Our target is the bacterial large ribosomal subunit protein bL9. The starting binder is an antibody Fv, a paired heavy (H:) and light (L:) variable domain. Residues are numbered sequentially along each chain, not by an antibody scheme.

Target sequence: MKVILKEDIAALGRAGDVVEVARGYGRNYLIPRGKAVEATQQNQKQLEEQRRIILKRKAKELETARLLAEQIGGLKLELPRKVVDEGKLYGSVSAKDLVEKLAEFQIALDRKQVLLKEPIRTLGEYEVPVRLDAEVTAVLKVSVIEEK

Starting design: VH: EVQLQESGPSLVKPSQTLSLTCSVTGDSVTDDSGSWIRKFPGNKLEYMGYISDDGYTYYHPSLKSRISITRDTSKNQYYLQLNSVTTEDTATYYCASRKLDVWGAGTTVTVSS VL: DIVLTQSPATLSVTPGDSVSLSCRASQSIVFGLHWYQQKSHESPRLLIKYADDLESGIPSRFSGSGSGTDFTLSINSVETEDFGMYFCQQGLRILFTFGGGTKLEIK

A model of the two together, with the target as the first chain:
Amino acid sequence: MKVILKEDIAALGRAGDVVEVARGYGRNYLIPRGKAVEATQQNQKQLEEQRRIILKRKAKELETARLLAEQIGGLKLELPRKVVDEGKLYGSVSAKDLVEKLAEFQIALDRKQVLLKEPIRTLGEYEVPVRLDAEVTAVLKVSVIEEK
Amino acid sequence: EVQLQESGPSLVKPSQTLSLTCSVTGDSVTDDSGSWIRKFPGNKLEYMGYISDDGYTYYHPSLKSRISITRDTSKNQYYLQLNSVTTEDTATYYCASRKLDVWGAGTTVTVSS
Amino acid sequence: DIVLTQSPATLSVTPGDSVSLSCRASQSIVFGLHWYQQKSHESPRLLIKYADDLESGIPSRFSGSGSGTDFTLSINSVETEDFGMYFCQQGLRILFTFGGGTKLEIK
């Protein structure tokens, strides 16, 4: 069946895309969860109007996400850590630690949005990408400092 | 179609723990569910917190010392615990989708001796 | 914290009247404002997302406008089924906040 995506879906397409999907996937997952609408074949004008509405909402979502990205970019997270030797951490700083620290600023993200490829194991300054939307990535400034 | 249903006691004594269950149908508890909201007498809504699809929790600062939100993916349920309740915790409690698009029917909890 | 202030607290109207409900945010949320209706003994119902985007199944007499800090919900020709509470909610930050509500009641 054909559907119009209401949001970006990594393996399938972007908001506004008309895609062909398995009938069960469309009827039992995508449509009931508000992730897509059925692409009707009544006429081209109705299809374009459905897409226009979806893209208009997506544009507002992106503008709102860009404000949040700007706010995250204005932060500098300080994480005190115990050191073992020459600036090496006793443990590490993980994506989970960054999510917990961001929650102190009332910014709640999922761990998967924090694009930290491997745990931070040394003191220093880091820039960690944060995915807010498929088209919006914030830069999180992290300072790992020695705990007194 | 995603449906949410709260269940639990309607009466809890002061100083006890309030425990509520949200049962989810038509979606996995790991997908897009996990918020708790309450409405006080006088119609004030308070967002209490949520649990993410990764299992991380986010709580309203005023509740952080008393609240716990957990889940059981095998039962497709998530849970609210609120410790050390007082009469000020009397409210209607809702579970909802993470972005508040879908709400449960609500359950009224009275905290009284 | 992002504080939402709704006004008026109560609107008393006759069916057929047109009304506007106000929500003001303490800081810019761009389009990150959503509107809910709650009737007596029911759960909240999402009406509008992102200031002006009407949800599926919501009557066209409902509309929203505004951006930044000032937002309006309008009901053109109130029907008897529209009486109840109306709440705004900010969706910029995931620890969401709600306005104090506006009660729409029959005169």

Nobody has measured binding here: the structures, and the effects of every edit, are a structure prediction model's output.

In the starting model, the light chain lies along a target helix that mixes charged and greasy residues. L:Asp52 and L:Asp53 form salt bridges with target Lys60 and Arg57, while L:Leu92 sits against Leu67 and Leu68. The heavy chain covers a neighbouring loop, where H:Arg98 pairs with target Asp110 and H:Tyr58 rests on Ala108 and Leu109. H:Asp27 and H:Asp31 reach target Arg33.

### Mutant 1: H:26, L:29 and L:50

This mutant combines H:G26A in CDR-H1, L:I29P in CDR-L1 and L:Y50G in CDR-L2. Here's the takeaway for the trio: predicted binding deteriorates sharply, and the parent sequence stays. In the parent, L:Tyr50 lies against target Lys60 and Glu61, L:Ile29 only grazes Thr64 and Leu67, and H:Gly26 has no steady contact. The mutant gets no reliable placement. Glycine has no side chain to replace the tyrosine's contacts, which may contribute, but the edits can't be separated.

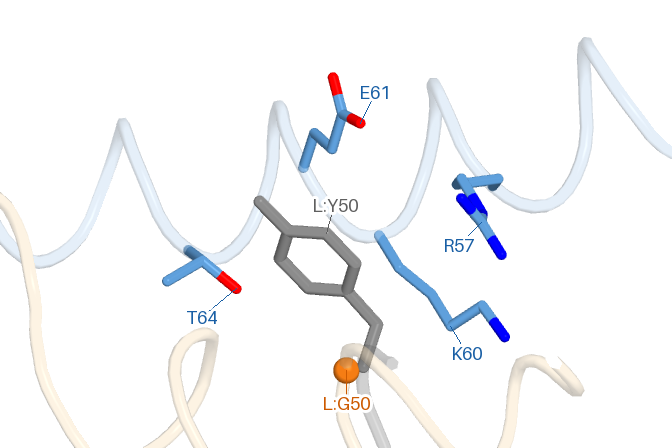
L:Y50G beside target Arg57, Lys60, Glu61 and Thr64 (blue), with the old side chain in gray and the new one in orange. Each close-up shows one of several predicted models, with close polar atoms joined by dashes; the text goes by what most predictions agree on, which may be fewer bonds.

### Mutant 2: H:31, H:98, L:31 and L:93

The edits are H:D31S, H:R98E, L:F31Y and L:R93L. In silico, this variant's affinity declines far below the running best, so nothing carries forward. The parent pairs H:Asp31 with target Arg33 and H:Arg98 with Asp110; L:Phe31 covers Lys60 and Glu63, and L:Arg93 hydrogen-bonds to Gln71 and the backbone of Phe105. No dependable pose remains to compare. A likely contributor is H:R98E, which would set a negative charge facing Asp110.

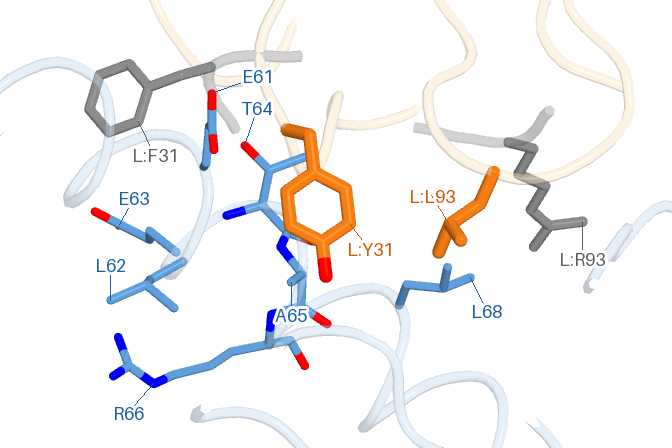
L:F31Y and L:R93L with target Glu61, Leu62, Glu63, Thr64, Ala65, Arg66 and Leu68.

### Mutant 3: H:31, L:50 and L:92

Here H:D31N, L:Y50F and L:L92D go in together. I'd call the set a loser for predicted binding to the target; the parent sequence holds. The model moves the binder to a different pose. H:Asn31 has no steady partner, L:Phe50 now meets target Gln44, and L:Asp92 sits by Val18 and Arg51 instead of Thr64, Leu67 and Leu68. A charged aspartate probably suits that greasy leucine patch poorly, though the other edits may share the blame.

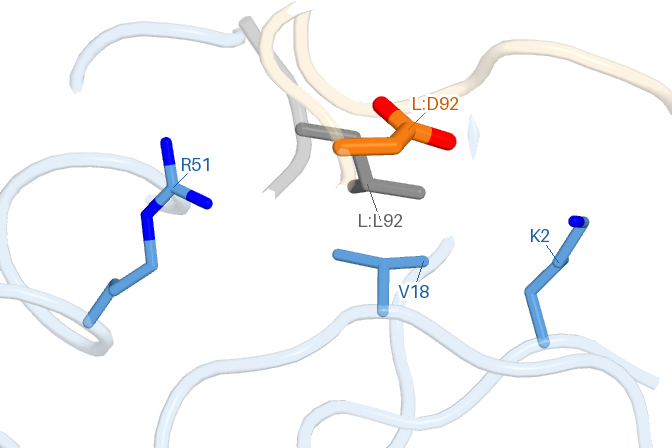
L:L92D, with the old binder laid onto the new pose, near target Lys2, Val18 and Arg51.

### Mutant 4: H:26, L:31, L:50 and L:53

This one carries H:G26E, L:F31W, L:Y50W and L:D53Y. Here's the takeaway for the four: predicted binding holds steady, and the parent sequence is kept. H:Glu26 gains a salt bridge with target Arg33, but H:Asp27 loses its contact there. L:Trp31 and L:Trp50 add hydrogen bonds to Glu63 and Glu61, while L:Tyr53 touches Arg57 without the old salt bridge. The gains and losses plausibly offset each other.

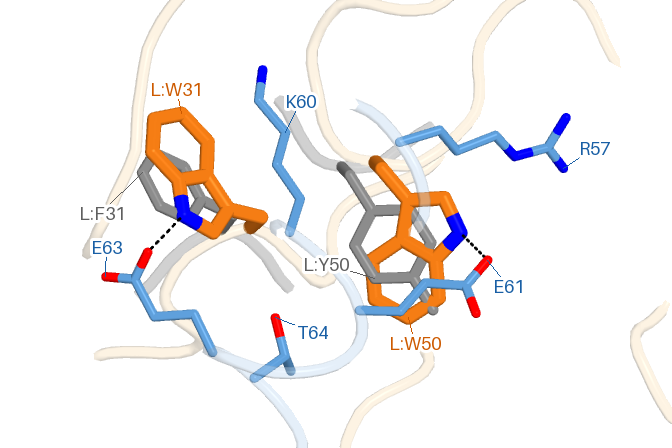
L:F31W and L:Y50W with target Arg57, Lys60, Glu61, Glu63 and Thr64.

### Mutant 5: H:31, L:27, L:29 and L:50

The edits are H:D31G, L:Q27E, L:I29L and L:Y50F. In silico, this variant's affinity drops far below that of the running best, and the parent sequence stays. H:D31G removes the charge that pairs with target Arg33. The light-chain changes are gentler: L:Gln27 and L:Ile29 make only marginal contacts, and L:Y50F just strips a hydroxyl. With no trustworthy pose, the contacts don't explain so large a fall.

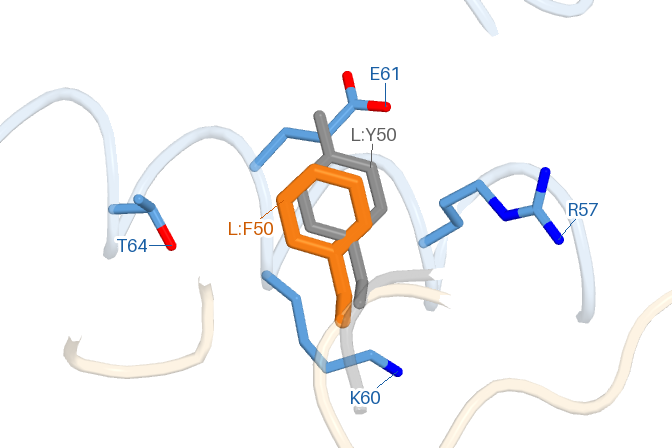
L:Y50F with target Arg57, Lys60, Glu61 and Thr64.

### Mutant 6: L:32, L:50 and L:53

All three edits are in the light chain: L:G32D, L:Y50S and L:D53E. I'd call them, as a set, a winner for predicted binding to the target, and all three carry forward. The pose shifts. L:Glu53 now reaches target Lys60 as well as touching Arg57, L:Ser50 bonds to Lys60 through its backbone, and L:Asp52 adds a salt bridge with Lys56. H:Asp27 lets go of Arg33, but H:Asp53 no longer crowds the like-charged Asp110. Better charge matching around the lysines may be what helps.

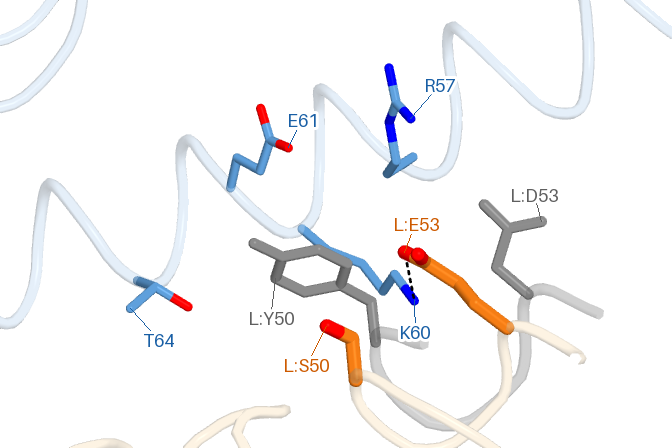
L:Y50S and L:D53E with target Arg57, Lys60, Glu61 and Thr64.

### Mutant 7: H:54, L:30, L:50 and L:52

This mutant holds H:D54A, L:V30W, L:S50D and L:D52E. Here's the takeaway for the combination: predicted binding deteriorates badly, and the parent sequence is unchanged. In the parent, H:Asp54 pairs with target Arg111, L:Asp52 pairs with Lys56 and Lys60, and L:Val30 nestles against Glu63 and Leu67. The new pose is too uncertain to read. H:D54A does erase a charge facing an arginine, one plausible cost among several.

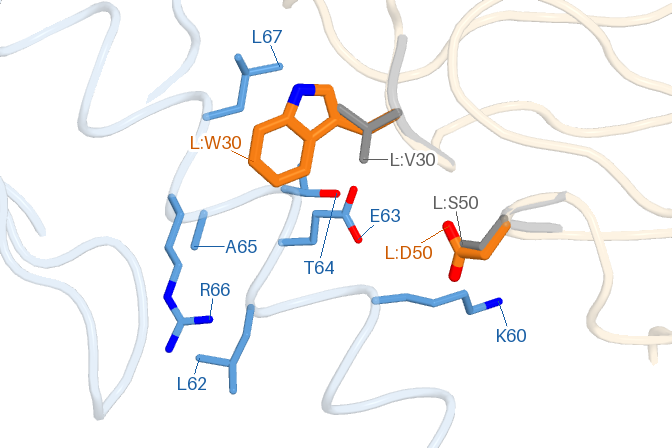
L:V30W and L:S50D, laid onto the parent's pose, with target Lys60, Leu62, Glu63, Thr64, Ala65, Arg66 and Leu67.

### Mutant 8: H:98, L:30 and L:50

Now H:R98M, L:V30M and L:S50D are tried. In silico, the variant's affinity declines steeply relative to the running best; none of its edits are kept. H:Arg98 has only a faint contact with target Ala108 in this parent, and L:Val30 holds its spot by Glu63 and Leu67. L:S50D puts a negative charge near Lys60, which sounds favourable, so the contacts leave the size of the loss unexplained.

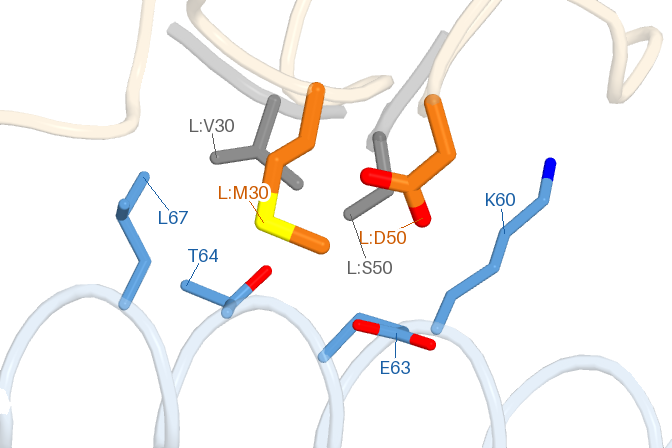
L:V30M and L:S50D with target Lys60, Glu63, Thr64 and Leu67.

### Mutant 9: L:30, L:53 and L:94

The edits are L:V30H, L:E53Y and L:I94T. I'd call the trio a clear loser for predicted binding to the target, and the parent sequence remains. L:Ile94 sits in CDR-L3 against target Ala103, Gln106 and Ala108, and L:Glu53 bridges to Lys60. Threonine is smaller and more polar than isoleucine, and tyrosine carries no charge for the lysine; either could hurt, but the uncertain pose can't say which.

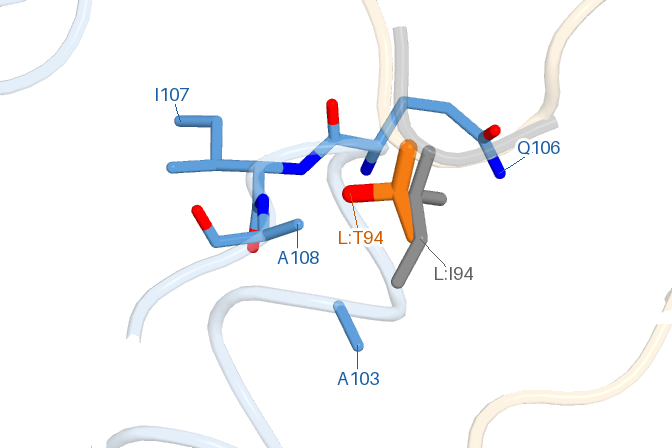
L:I94T with target Ala103, Gln106, Ile107 and Ala108.

### Mutant 10: H:56, L:50, L:52 and L:53

H:Y56K joins L:S50A, L:D52I and L:E53G. Here's the takeaway for this group: predicted binding deteriorates heavily, and the parent sequence stands. L:Asp52 and L:Glu53 supply the acids that meet target Lys56 and Lys60, while H:Tyr56 leans on Glu100. Removing both acids probably strips away much of the charge pairing, though no firm pose confirms it.

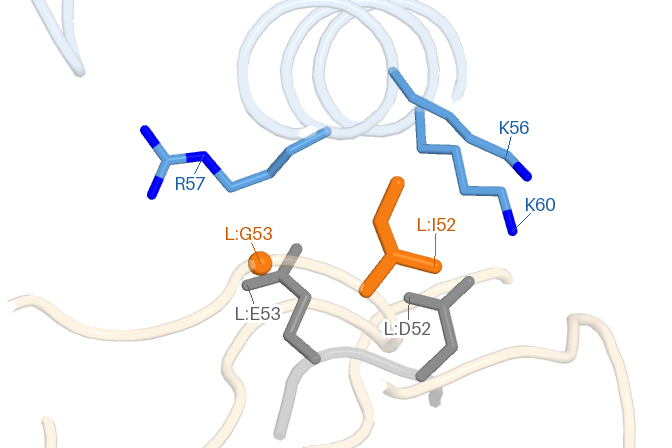
L:D52I and L:E53G with target Lys56, Arg57 and Lys60.

### Mutant 11: H:56, L:30, L:32 and L:94

This set is H:Y56S, L:V30L, L:D32E and L:I94L. In silico, the variant's affinity improves over the running best, and all four edits carry forward. L:Leu30 adds target Thr64 to its contacts with Glu63 and Leu67, L:Glu32 hydrogen-bonds to Thr64, and H:Ser56 touches Lys96 and Glu100. L:Leu94 keeps its old neighbours. Elsewhere H:Arg98 regains its salt bridge with Asp110. The longer leucine at L:30 may simply cover more of the helix.

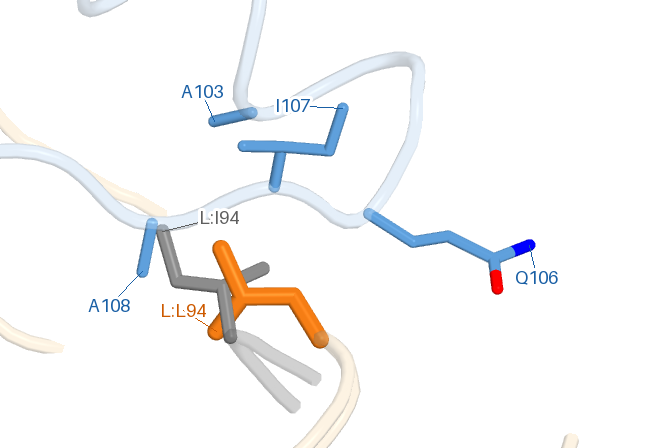
L:I94L with target Ala103, Gln106, Ile107 and Ala108.

### Mutant 12: L:93, L:94 and L:96

Three CDR-L3 edits arrive together: L:R93Q, L:L94Y and L:F96W. I'd call them a loser for predicted binding to the target, so the parent sequence stays. L:Gln93 trades target Gln71 for Gln106, L:Tyr94 gives up Ala103, and L:Trp96 gains Ala108. H:Tyr58 even picks up contacts. Tyrosine's bulk may fit the L:94 site less well, but the contact changes are mixed and don't settle it.

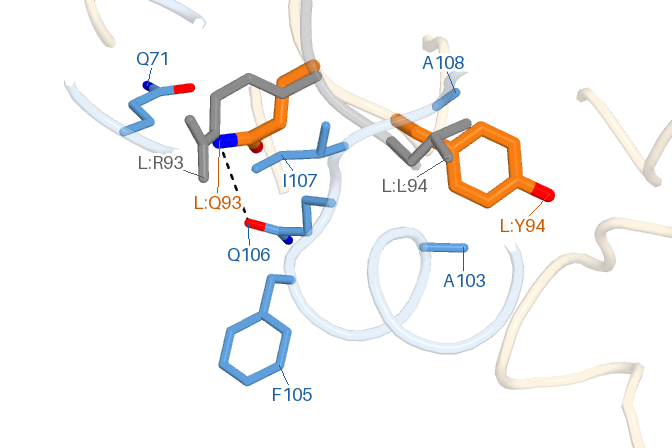
L:R93Q and L:L94Y with target Gln71, Ala103, Phe105, Gln106, Ile107 and Ala108.

### Mutant 13: L:50, L:93 and L:95

The edits are L:S50Y, L:R93L and L:L95P. Here's the takeaway for the trio: predicted binding improves, and all three carry forward. L:Tyr50, the starting residue restored, covers target Arg57 while keeping its backbone bond to Lys60. L:Leu93 swaps a hydrogen bond to Gln71 for contact with Gln106, and L:Pro95 adds little. L:Glu53 gains a salt bridge with Arg57, and H:Lys64 gains one with Glu104. Those extra charge pairs may account for part of the gain.

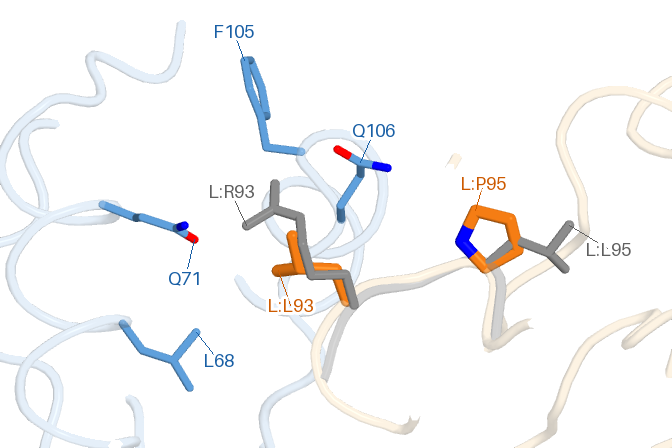
L:R93L and L:L95P with target Leu68, Gln71, Phe105 and Gln106.

### Mutant 14: H:98, L:30 and L:92

Here come H:R98K, L:L30I and L:L92D. In silico, the variant's affinity declines greatly relative to the running best, and the parent sequence is kept. H:Lys98 still pairs with target Asp110. But L:Ile30 keeps only Leu67, L:Asp92 loses its steady contact there, and L:Glu32 drops its bond to Thr64. Placing a charge beside Leu67 is the likeliest problem, without being proven.

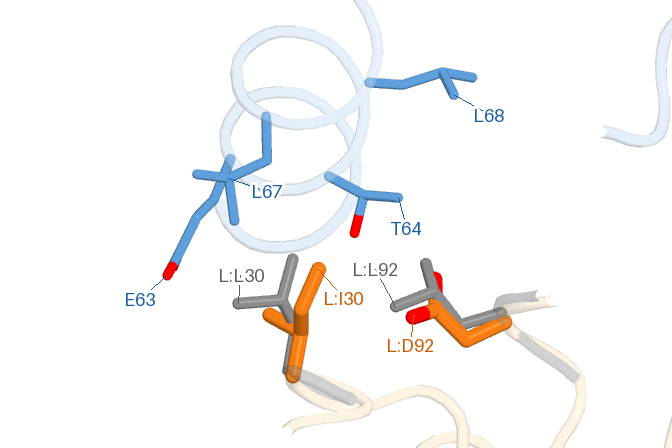
L:L30I and L:L92D with target Glu63, Thr64, Leu67 and Leu68.

### Mutant 15: L:31, L:93 and L:94

This mutant has L:F31I, L:L93D and L:L94V. I'd call the set a severe loser for predicted binding to the target; the parent sequence stays. L:Phe31 covers target Lys60, L:Leu93 meets Gln106, and L:Leu94 fills the space by Ala103, Gln106 and Ala108. All three replacements give up greasy surface, which may weaken the fit, but the model offers no solid pose to check.

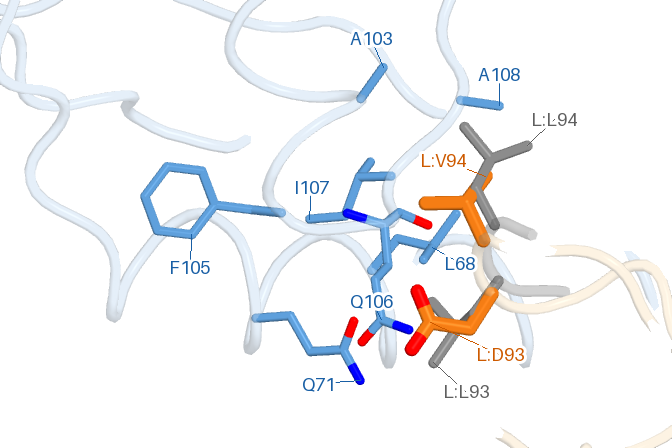
L:L93D and L:L94V, laid onto the parent's pose, with target Leu68, Gln71, Ala103, Phe105, Gln106, Ile107 and Ala108.

### Where the design ends up

The best design is mutant 13, predicted to bind far better than the start. It differs from the start by H:Y56S, L:V30L, L:G32E, L:D53E, L:R93L, L:I94L and L:L95P.

Final design: VH: EVQLQESGPSLVKPSQTLSLTCSVTGDSVTDDSGSWIRKFPGNKLEYMGYISDDGSTYYHPSLKSRISITRDTSKNQYYLQLNSVTTEDTATYYCASRKLDVWGAGTTVTVSS VL: DIVLTQSPATLSVTPGDSVSLSCRASQSILFELHWYQQKSHESPRLLIKYADELESGIPSRFSGSGSGTDFTLSINSVETEDFGMYFCQQGLLLPFTFGGGTKLEIK

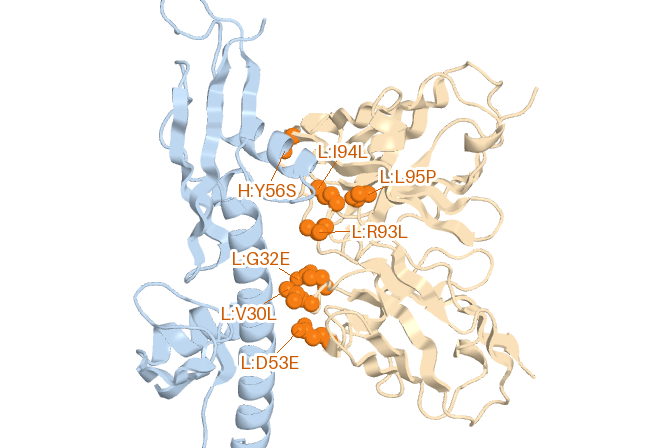
The whole final complex, with bL9 in pale blue, the binder in pale orange and the side chains that differ from the start as orange spheres.

### What this target wants from a binder

The predictions favor acids facing the target's basic helix: L:Asp52 for Lys56 and Lys60, and L:Glu53 for Arg57 and Lys60. Charge alone isn't enough, since L:D52E and L:S50D appear only in losing sets. Tyrosine suits L:50, though serine also served in an improved design and tryptophan in a neutral one.

Beside them, the predictions favor greasy side chains: leucine at L:30 and L:92 near Leu67, and leucine at L:94 near Ala103 and Ala108. Aspartate at L:92 is best avoided, as both sets containing it lose. At L:94, threonine, valine and tyrosine also appear only in losing sets. Leucine at L:93 is less certain, having featured in one losing set and one winning one.

On the heavy chain, keep H:Arg98 facing Asp110; glutamate, methionine and lysine all sit in losing sets, even though lysine preserves the salt bridge. H:Lys64 opposite Glu104 and H:Asp54 against Arg111 look worth keeping too. Because every mutant combined several edits, these are leanings to test one at a time.